The target is a DUF1797 family protein from Lactobacillaceae.

Target sequence: MSEETGTLLESIIRRLRAMQFDHRSEEQTRYFEQFGVEVCKVTLNQTTGEWTVQDARTAPAFCYDNMDMVAVAVYDALTEFKAVF

Starting nanobody, numbered sequentially along its chain: EVQLVESGGGLVQPGGSLRLSCAASGRISGIDEMAWYRQAPGKGRELVAGIIIAGVTAYADSVKGRFTISRDNAKNTLYLQMNSLRPEDTAVYYCAAIEWSTDVDPRGRDILIYYWGQGTLVTVSS

The predicted pose of the binder on its target:
């Protein structure tokens, strides 16, 4: 039985859920990259439930209290990013 | 595990064209990016072109306008159309599939999992 490629949103959500389940520290950080280039940084504070998304360290971070909104923000960042290498 | 099999390499004159193919099989549902890399003798492996599952593509400056990456999702096959080939394009071309790990390294950076094919040789020579 051959598998099919998943979707970008499925991949994003899988990584965000991994952040929620990882209690090795109070704050979880994941970098979303494209072809080795950082697109955005996502943080989760395990105590408050607050998420942040910061695009390429050159834009202000935006705060969210909802994983769905984080996933949308990351999706938009990844699909709008133009990597140069 | 993901298996990648490249084909389409060969000897071509400058100005010629080749199309490389990379058939992917196995646990492909977790693959987030696919790319073509190349390695010339005595040099490191360099990214040539990449595509993410949402269809966004990127190219190295040295190949922009001459090479086109594409993917046939129904066949799980990655392509590289190479036009206007030059002697400096001579290299072993590798297909790569990249999975974003759900874990991080000690610095908080995501761990990327690379799967590689065996490579296919492209020689551009008179």
């Amino acid at each position: 039985m051959s598998e099919e490629t998943g979707t970008l949103l499925e991949s994003i959500i899988r990584r965000l859920r991994a952040m929620q389940f990882d209690h090795r520290s109070e704050e979880q950080t994941r970098y979303f990259e494209q072809f080795g280039v950082e697109v955005c940084k996502v943080t989760l504070n395990q105590t408050t439930g607050e998420w942040t998304v910061q695009d390429a360290r050159t834009a202000p971070a935006f705060c969210y209290d909802n994983m769905d909104m984080v996933a949308v923000a990351v999706y938009d960042a990844l699909t709008e990013f133009k990597a140069v290498f | 595990e993901v298996q990648l099999v490249e084909s389409g390499g060969g000897l071509v004159q400058p100005g010629g064209s080749l199309r490389l193919s990379c058939a992917a099989s196995g646990r492909i549902s977790g693959i987030d990016e696919m790319a073509w890399y190349r390695q010339a003798p005595g040099k490191g492996r360099e990214l040539v072109a990449g595509i993410i599952i949402a269809g966004v593509t990127a190219y190295a400056d040295s190949v922009k306008g001459r090479f086109t990456i594409s993917r046939d999702n129904a066949k799980n096959t990655l392509y590289l159309q190479m036009n206007s080939l030059r002697p400096e394009d001579t290299a072993v071309y590798y297909c790569a599939a990249i999975e974003w790990s759900t874990d991080v390294d000690p610095r908080g950076r995501d761990i990327l999992i690379y799967y590689w094919g065996q490579g296919t040789l492209v020689t551009v020579s008179s």

All structures and outcomes here are computed predictions, without experimental confirmation.

The first step is G108S in CDR3, and for this binder the edit is predicted to be binding-neutral. Glycine grazes target T29 and Y31, while serine makes no lasting contact. Elsewhere, binder V104 gains a backbone hydrogen bond to target R24, and binder D110 loses its salt bridge to target R15. The starting design remains the incumbent, the best so far.

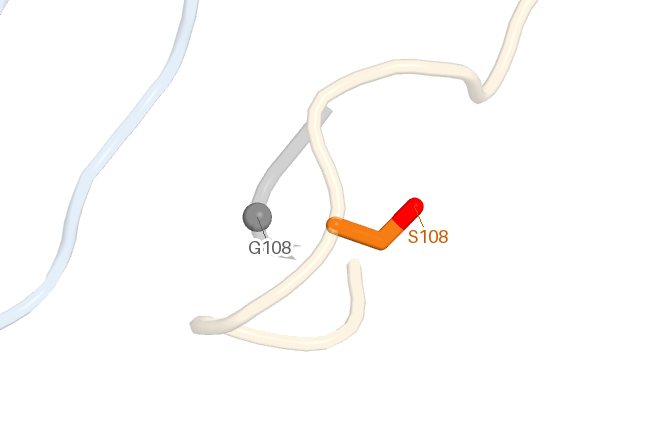
G108S, with the old side chain gray and the new one orange; target residues, blue in close-ups, are too distant to appear. In every panel, a dashed line is a polar contact in that particular model; the discussion ignores those that don't recur across predictions.

Carrying R27H in CDR1, the binder is unchanged in predicted binding. Histidine rests against target E3 and hydrogen-bonds to it, where arginine only brushes it. E3 lies near the chain's end, where flexibility may make a bond worth little. R27 stays.

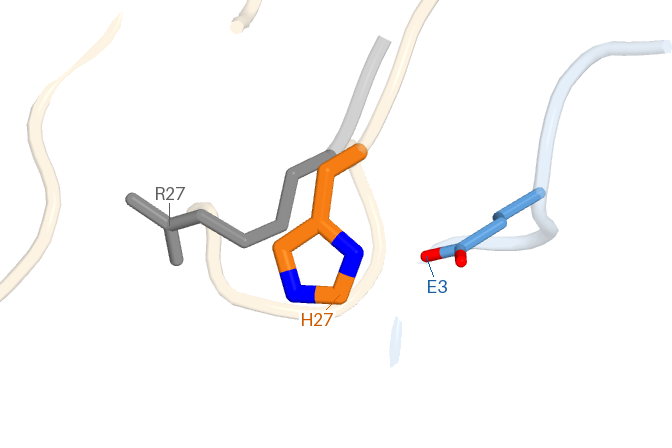
R27H beside target E3.

Think of R109N in CDR3 as a neutral edit for predicted binding. The shorter asparagine gives up arginine's glancing contacts with target Y31 and E33, which appear to contribute little here. The incumbent stands.

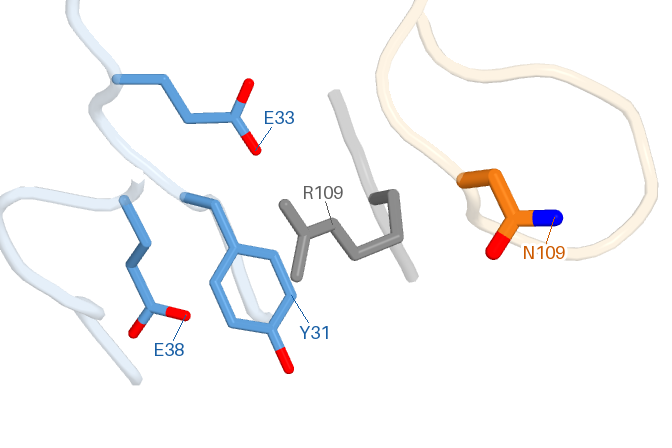
R109N with target Y31, E33 and E38.

For this binder, V56T in CDR2 is computed to be binding-neutral. Threonine has much the same shape as valine and still lies against target T79, adding a hydrogen bond to its backbone. That bond may only repay the cost of taking the hydroxyl out of water. V56 is retained.

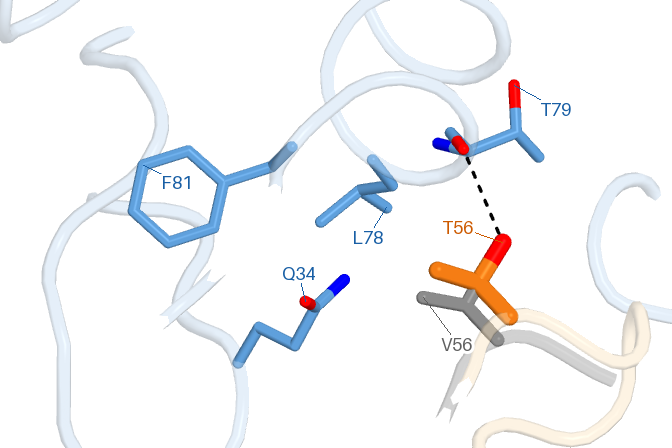
V56T with target Q34, L78, T79 and F81.

Carrying D110Y in CDR3, the binder is greatly improved in predicted binding. Aspartate offers a salt bridge to target R15, whereas tyrosine lies against both that helix residue and the target strand at R30, Y31 and F32. The surrounding loop adjusts: binder G108 forms a backbone-to-backbone hydrogen bond with target Y31, binder T102 meets target R15, and binder W100 trades target L8 and L78 for E33. An uncharged ring seems to suit this surface better than a carboxylate, which is costly to shield from water. This design becomes the incumbent.

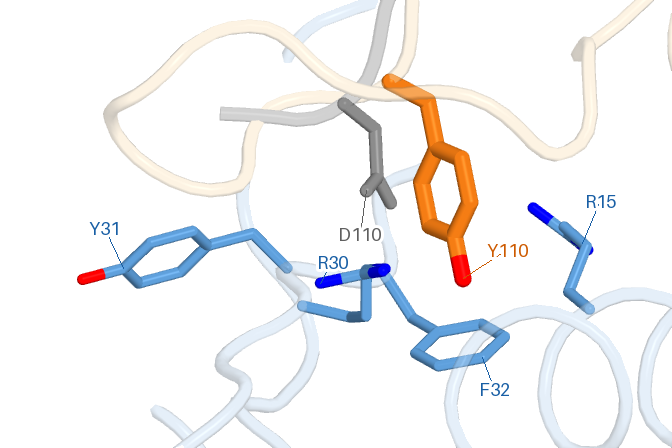
D110Y with target R15, R30, Y31 and F32.

Think of A35I in CDR1 as neutral for modelled binding. Isoleucine presses on target F35, which alanine hardly reaches, but binder L47 loses that same ring and binder A60 loses target F85. Packing seems merely redistributed, and the edit is dropped.

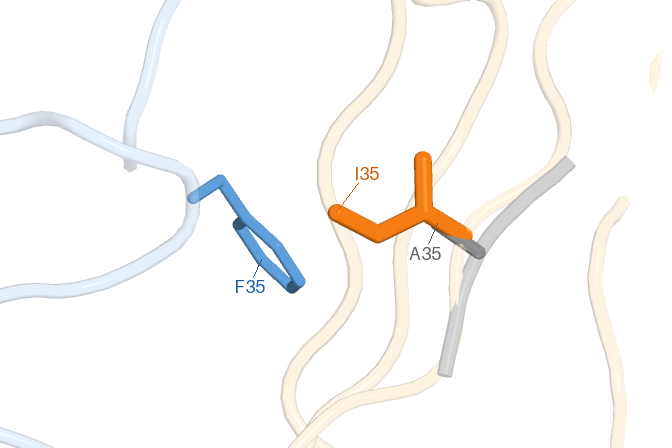
Binder edit A35I beside target F35.

For this binder, V104W in CDR3 is predicted to hinder binding. Tryptophan keeps valine's contact with target R30 and extends to A18 and D22. However, binder W100 shifts from target E33 back to L8 and L78, and binder L47 leaves target F35. The bulky ring may unsettle the fit around it, and valine stays.

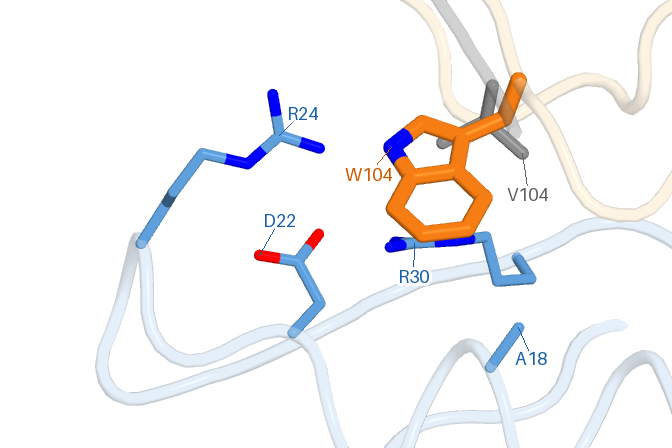
V104W with target A18, D22, R24 and R30.

Carrying D32Y in CDR1 and I53S in CDR2, the binder is greatly impaired in predicted binding. Tyrosine exchanges aspartate's hydrogen bond to target S11 for one to R14 and spreads over G6, T7 and S11. Serine loses isoleucine's grip on target T7 and L8. Lost hydrophobic packing is a plausible cause, but the two edits cannot be judged separately. Neither is kept.

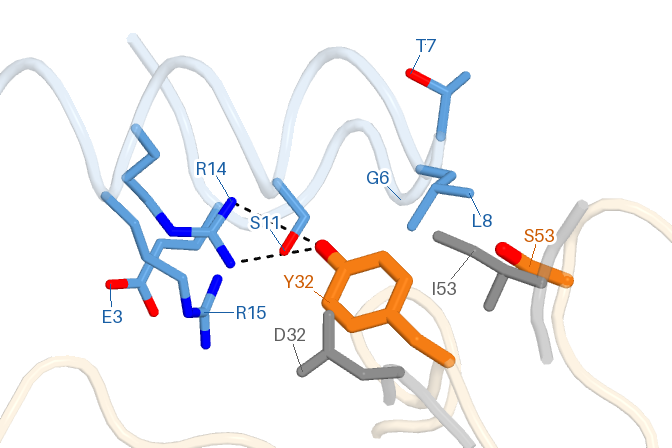
D32Y and I53S with target G6, T7, L8, S11 and R14.

Think of G50A in CDR2 as a large downgrade to predicted binding. The added methyl meets target F35, which glycine only skims. Yet binder E33 loses its hydrogen bond to the F35 backbone, and binder L47 and A60 lose target F35 and F85, respectively. The methyl may wedge this patch apart, and new contacts from binder W100 and S101 do not compensate. Glycine stays.

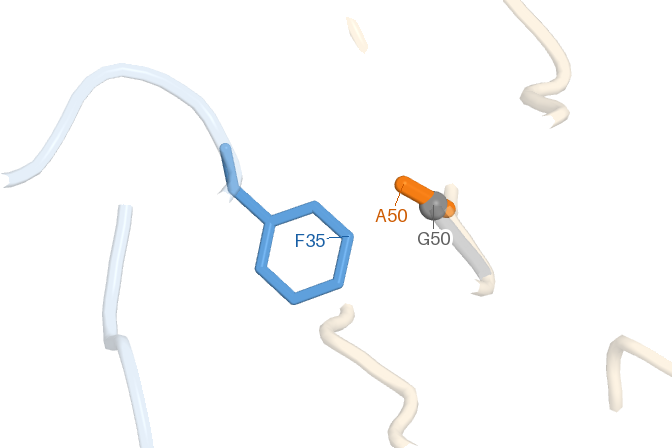
G50A beside target F35.

For this binder, Y59W in CDR2 is expected to hinder binding. Either ring makes only faint contact with target F85, but with tryptophan the neighbouring binder A60 loses its hold there. A35I loses that contact without a net penalty, so the contacts do not fully explain the result. Y59 is retained.

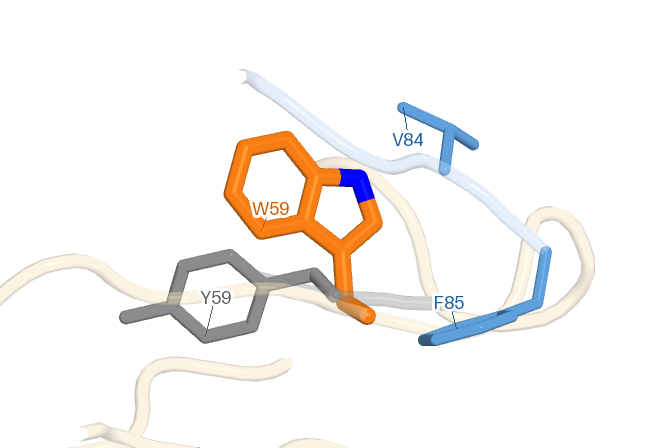
Y59W with target V84 and F85.

Carrying V104G and Y110K, the binder falls far below the incumbent in predicted binding. The complex cannot be placed reliably, so the new contacts are unknown. Glycine removes the side chain that meets target R30, and lysine would bring positive charge toward target R15 and R30. Either could be harmful, and both are discarded.

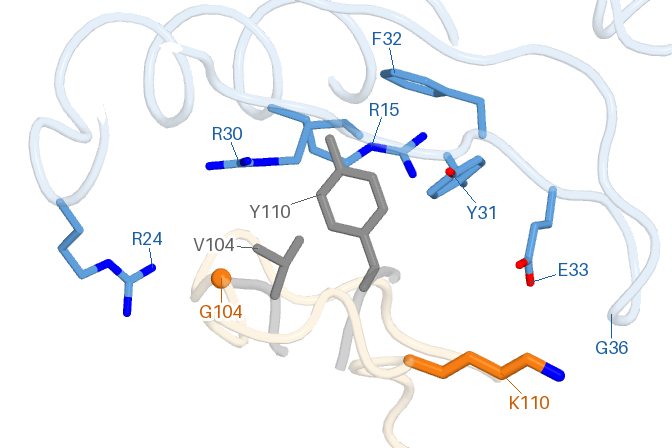
V104G and Y110K laid onto the incumbent's pose, with target R15, R24, R30, Y31 and F32.

Think of V104Q with Y110Q as a downgrade to computed binding. Binder Q104 keeps contact with target R30 and adds a hydrogen bond. Binder Q110 bonds to target R15 and the E33 backbone but abandons tyrosine's contacts along R30, Y31 and F32. Binder W100 also shifts, and binder E33 loses its bond to target F35. The new polar bonds apparently fail to cover these losses, and the incumbent stands.

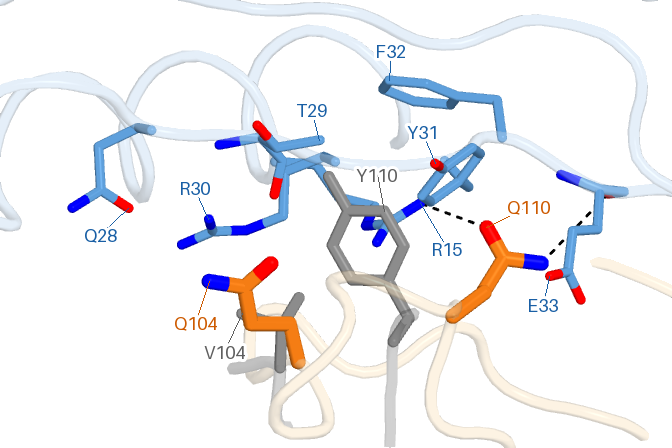
V104Q and Y110Q with target R15, R30, Y31, F32 and E33.

For this binder, Y110P is predicted to be binding-neutral. Proline touches target E33 in place of tyrosine's broad footprint, so that footprint cannot be the whole explanation for tyrosine's advantage over aspartate. Both rings are uncharged, and proline may steady the loop through rigidity where tyrosine does so through packing. Y110 stays.

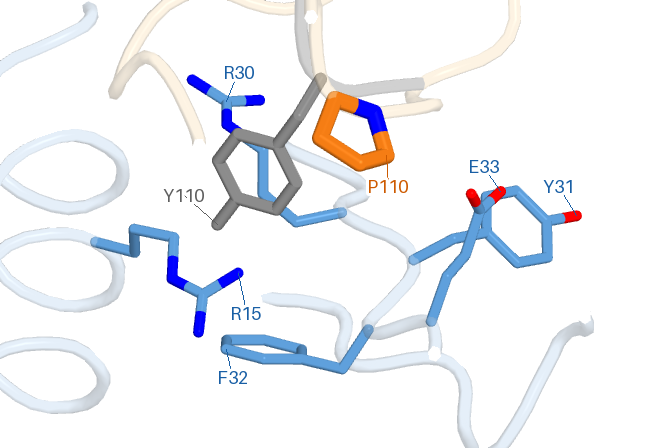
Y110P with target R15, R30, Y31, F32 and E33.

Carrying I98L and Y114F in CDR3, the binder is improved in predicted binding. Neither original residue holds a target contact; leucine now just reaches target F35, and phenylalanine remains clear. Binder Y110 gains a hydrogen bond to the backbone of target R15, while binder A58 loses target F35. The benefit may come indirectly from loop shape and cannot be assigned to either edit. Both enter the incumbent.

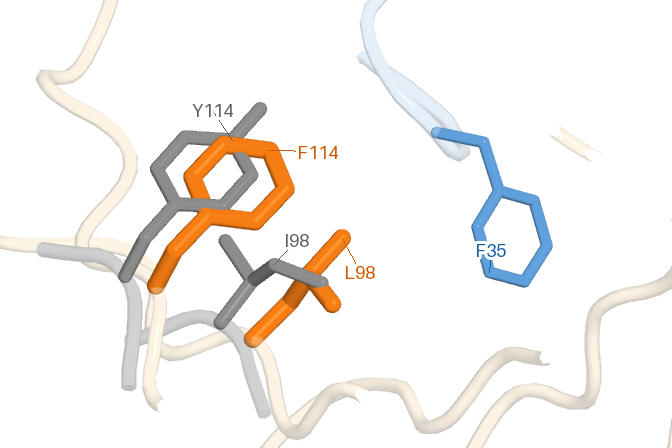
I98L and Y114F with target F35.

Think of L112G in CDR3 as an upgrade to predicted binding. Neither residue engages the target steadily, but binder I53 now meets target T5 and binder A58 regains target F35. Removing bulk or freeing the backbone may let the binder seat better. The edit is carried forward.

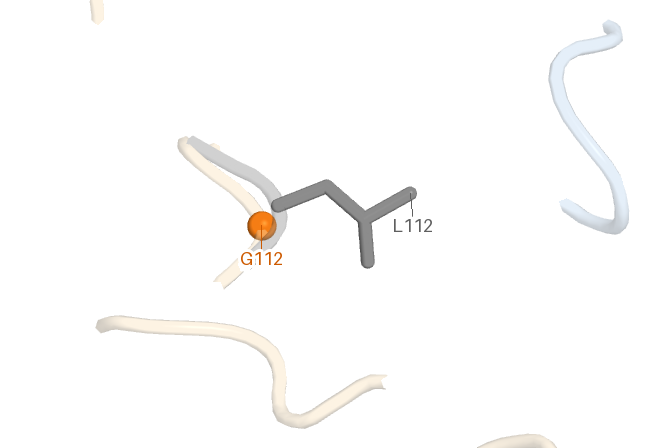
L112G, with no target residue near enough to be drawn.

For this binder, G50Y is modelled as binding-neutral. Where glycine skims target F35, tyrosine covers Q34, F35, A83 and F85 and hydrogen-bonds to Q34. Binder A35, Y37 and L98 close on target F35 as binder I52 and A58 release it. Unlike alanine, tried in an earlier incumbent, tyrosine may reach far enough to repay the rearrangement it causes. G50 stays.

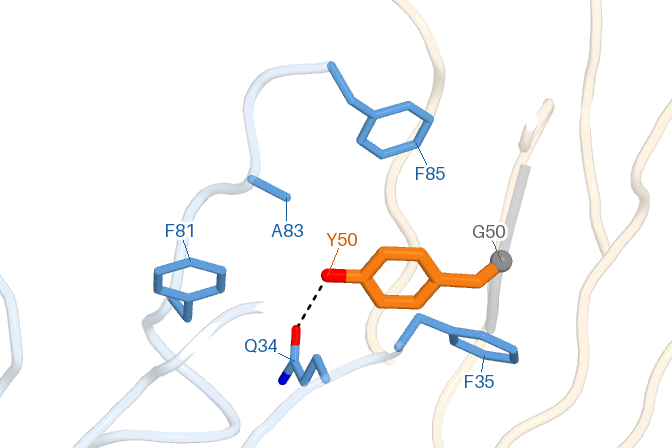
G50Y with target Q34, F35, F81, A83 and F85.

Carrying I52N in CDR2, the binder is about level with the incumbent in predicted binding. Asparagine keeps isoleucine's contact with target Q34 and adds a hydrogen bond to it, but lets go of target F35. The exchange appears even, and I52 is retained.

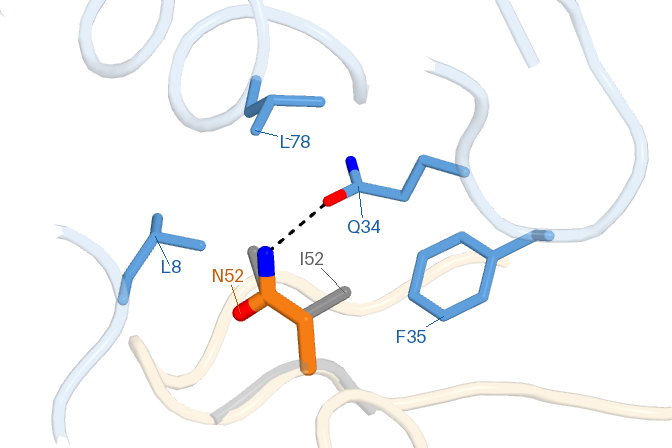
I52N with target L8, Q34, F35 and L78.

Think of A58M in CDR2 with Y110E as a large downgrade to expected binding. Methionine touches target F35 and F85 as alanine does, but binder A60 and D61 lose their packing and backbone hydrogen bond, respectively, with F85. Glutamate forms a salt bridge with target R15 while giving up its backbone and the contacts with Y31 and F32. Crowding at one site or charge at the other could be responsible, and neither edit is kept.

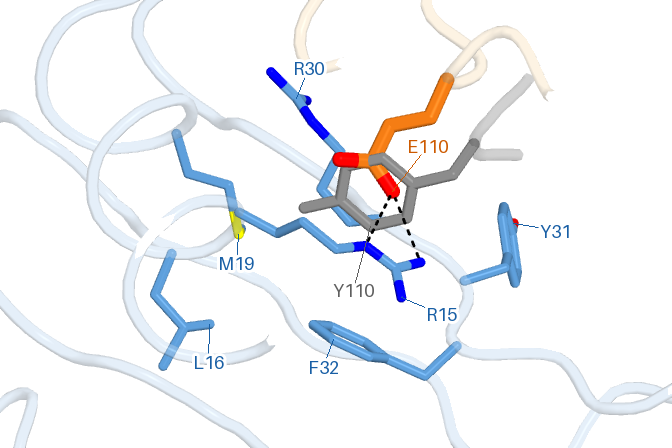
Y110E with target R15, R30, Y31 and F32.

For this binder, the reversion Y110D is predicted to hinder binding severely. Aspartate forms salt bridges with target R15 and R30, but loses tyrosine's packing against R15, Y31 and F32 and its bond to the R15 backbone. Binder T102 also leaves target R15. Made alone, this edit suggests that complementary charge is a poor substitute for an uncharged ring here. Tyrosine stays.

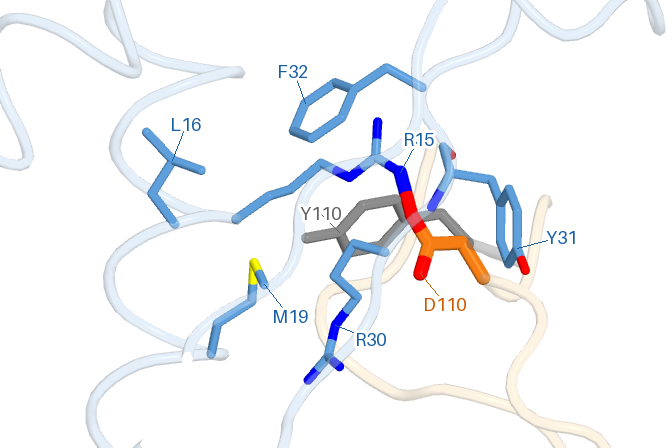
Y110D with target R15, R30, Y31 and F32.

The best design carries D110Y, I98L, Y114F and L112G. It has a confidently modelled interface and is predicted to bind far better than the start.

Final sequence: EVQLVESGGGLVQPGGSLRLSCAASGRISGIDEMAWYRQAPGKGRELVAGIIIAGVTAYADSVKGRFTISRDNAKNTLYLQMNSLRPEDTAVYYCAALEWSTDVDPRGRYIGIFYWGQGTLVTVSS

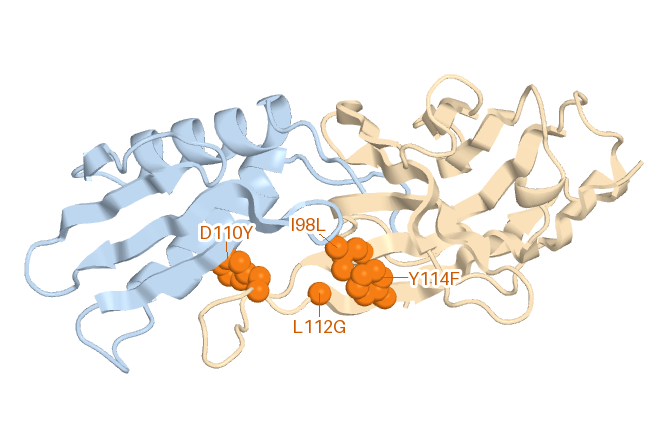
The final complex, with the target pale blue, the binder pale orange and the side chains that differ from the start as orange spheres.

Against this target, the predictions favor an uncharged ring at binder position 110, between the target's R15 helix and its R30 to F32 strand. Tyrosine serves, and proline does about as well. Aspartate is much poorer despite the nearby arginines, and glutamate, lysine and glutamine each appear in losing pairs of edits. Elsewhere in CDR3, the predictions favor valine over bulky tryptophan at 104, glycine at 112, and L98 together with F114, the last three probably acting through loop shape.

Around target F35 and F85, the predictions favor preserving the nonpolar contacts of binder L47, A58 and A60 and the hydrogen bonds from binder E33 and D61 to the target backbone. Binder position 50 accepts glycine or tyrosine but fares badly with alanine, and position 59 prefers tyrosine to tryptophan. Near target L8 and S11, hydrophobic I53 and hydrogen-bonding D32 are best kept together on the binder. Extra hydrogen bonds from binder positions 27, 52 and 56 bring no predicted gain.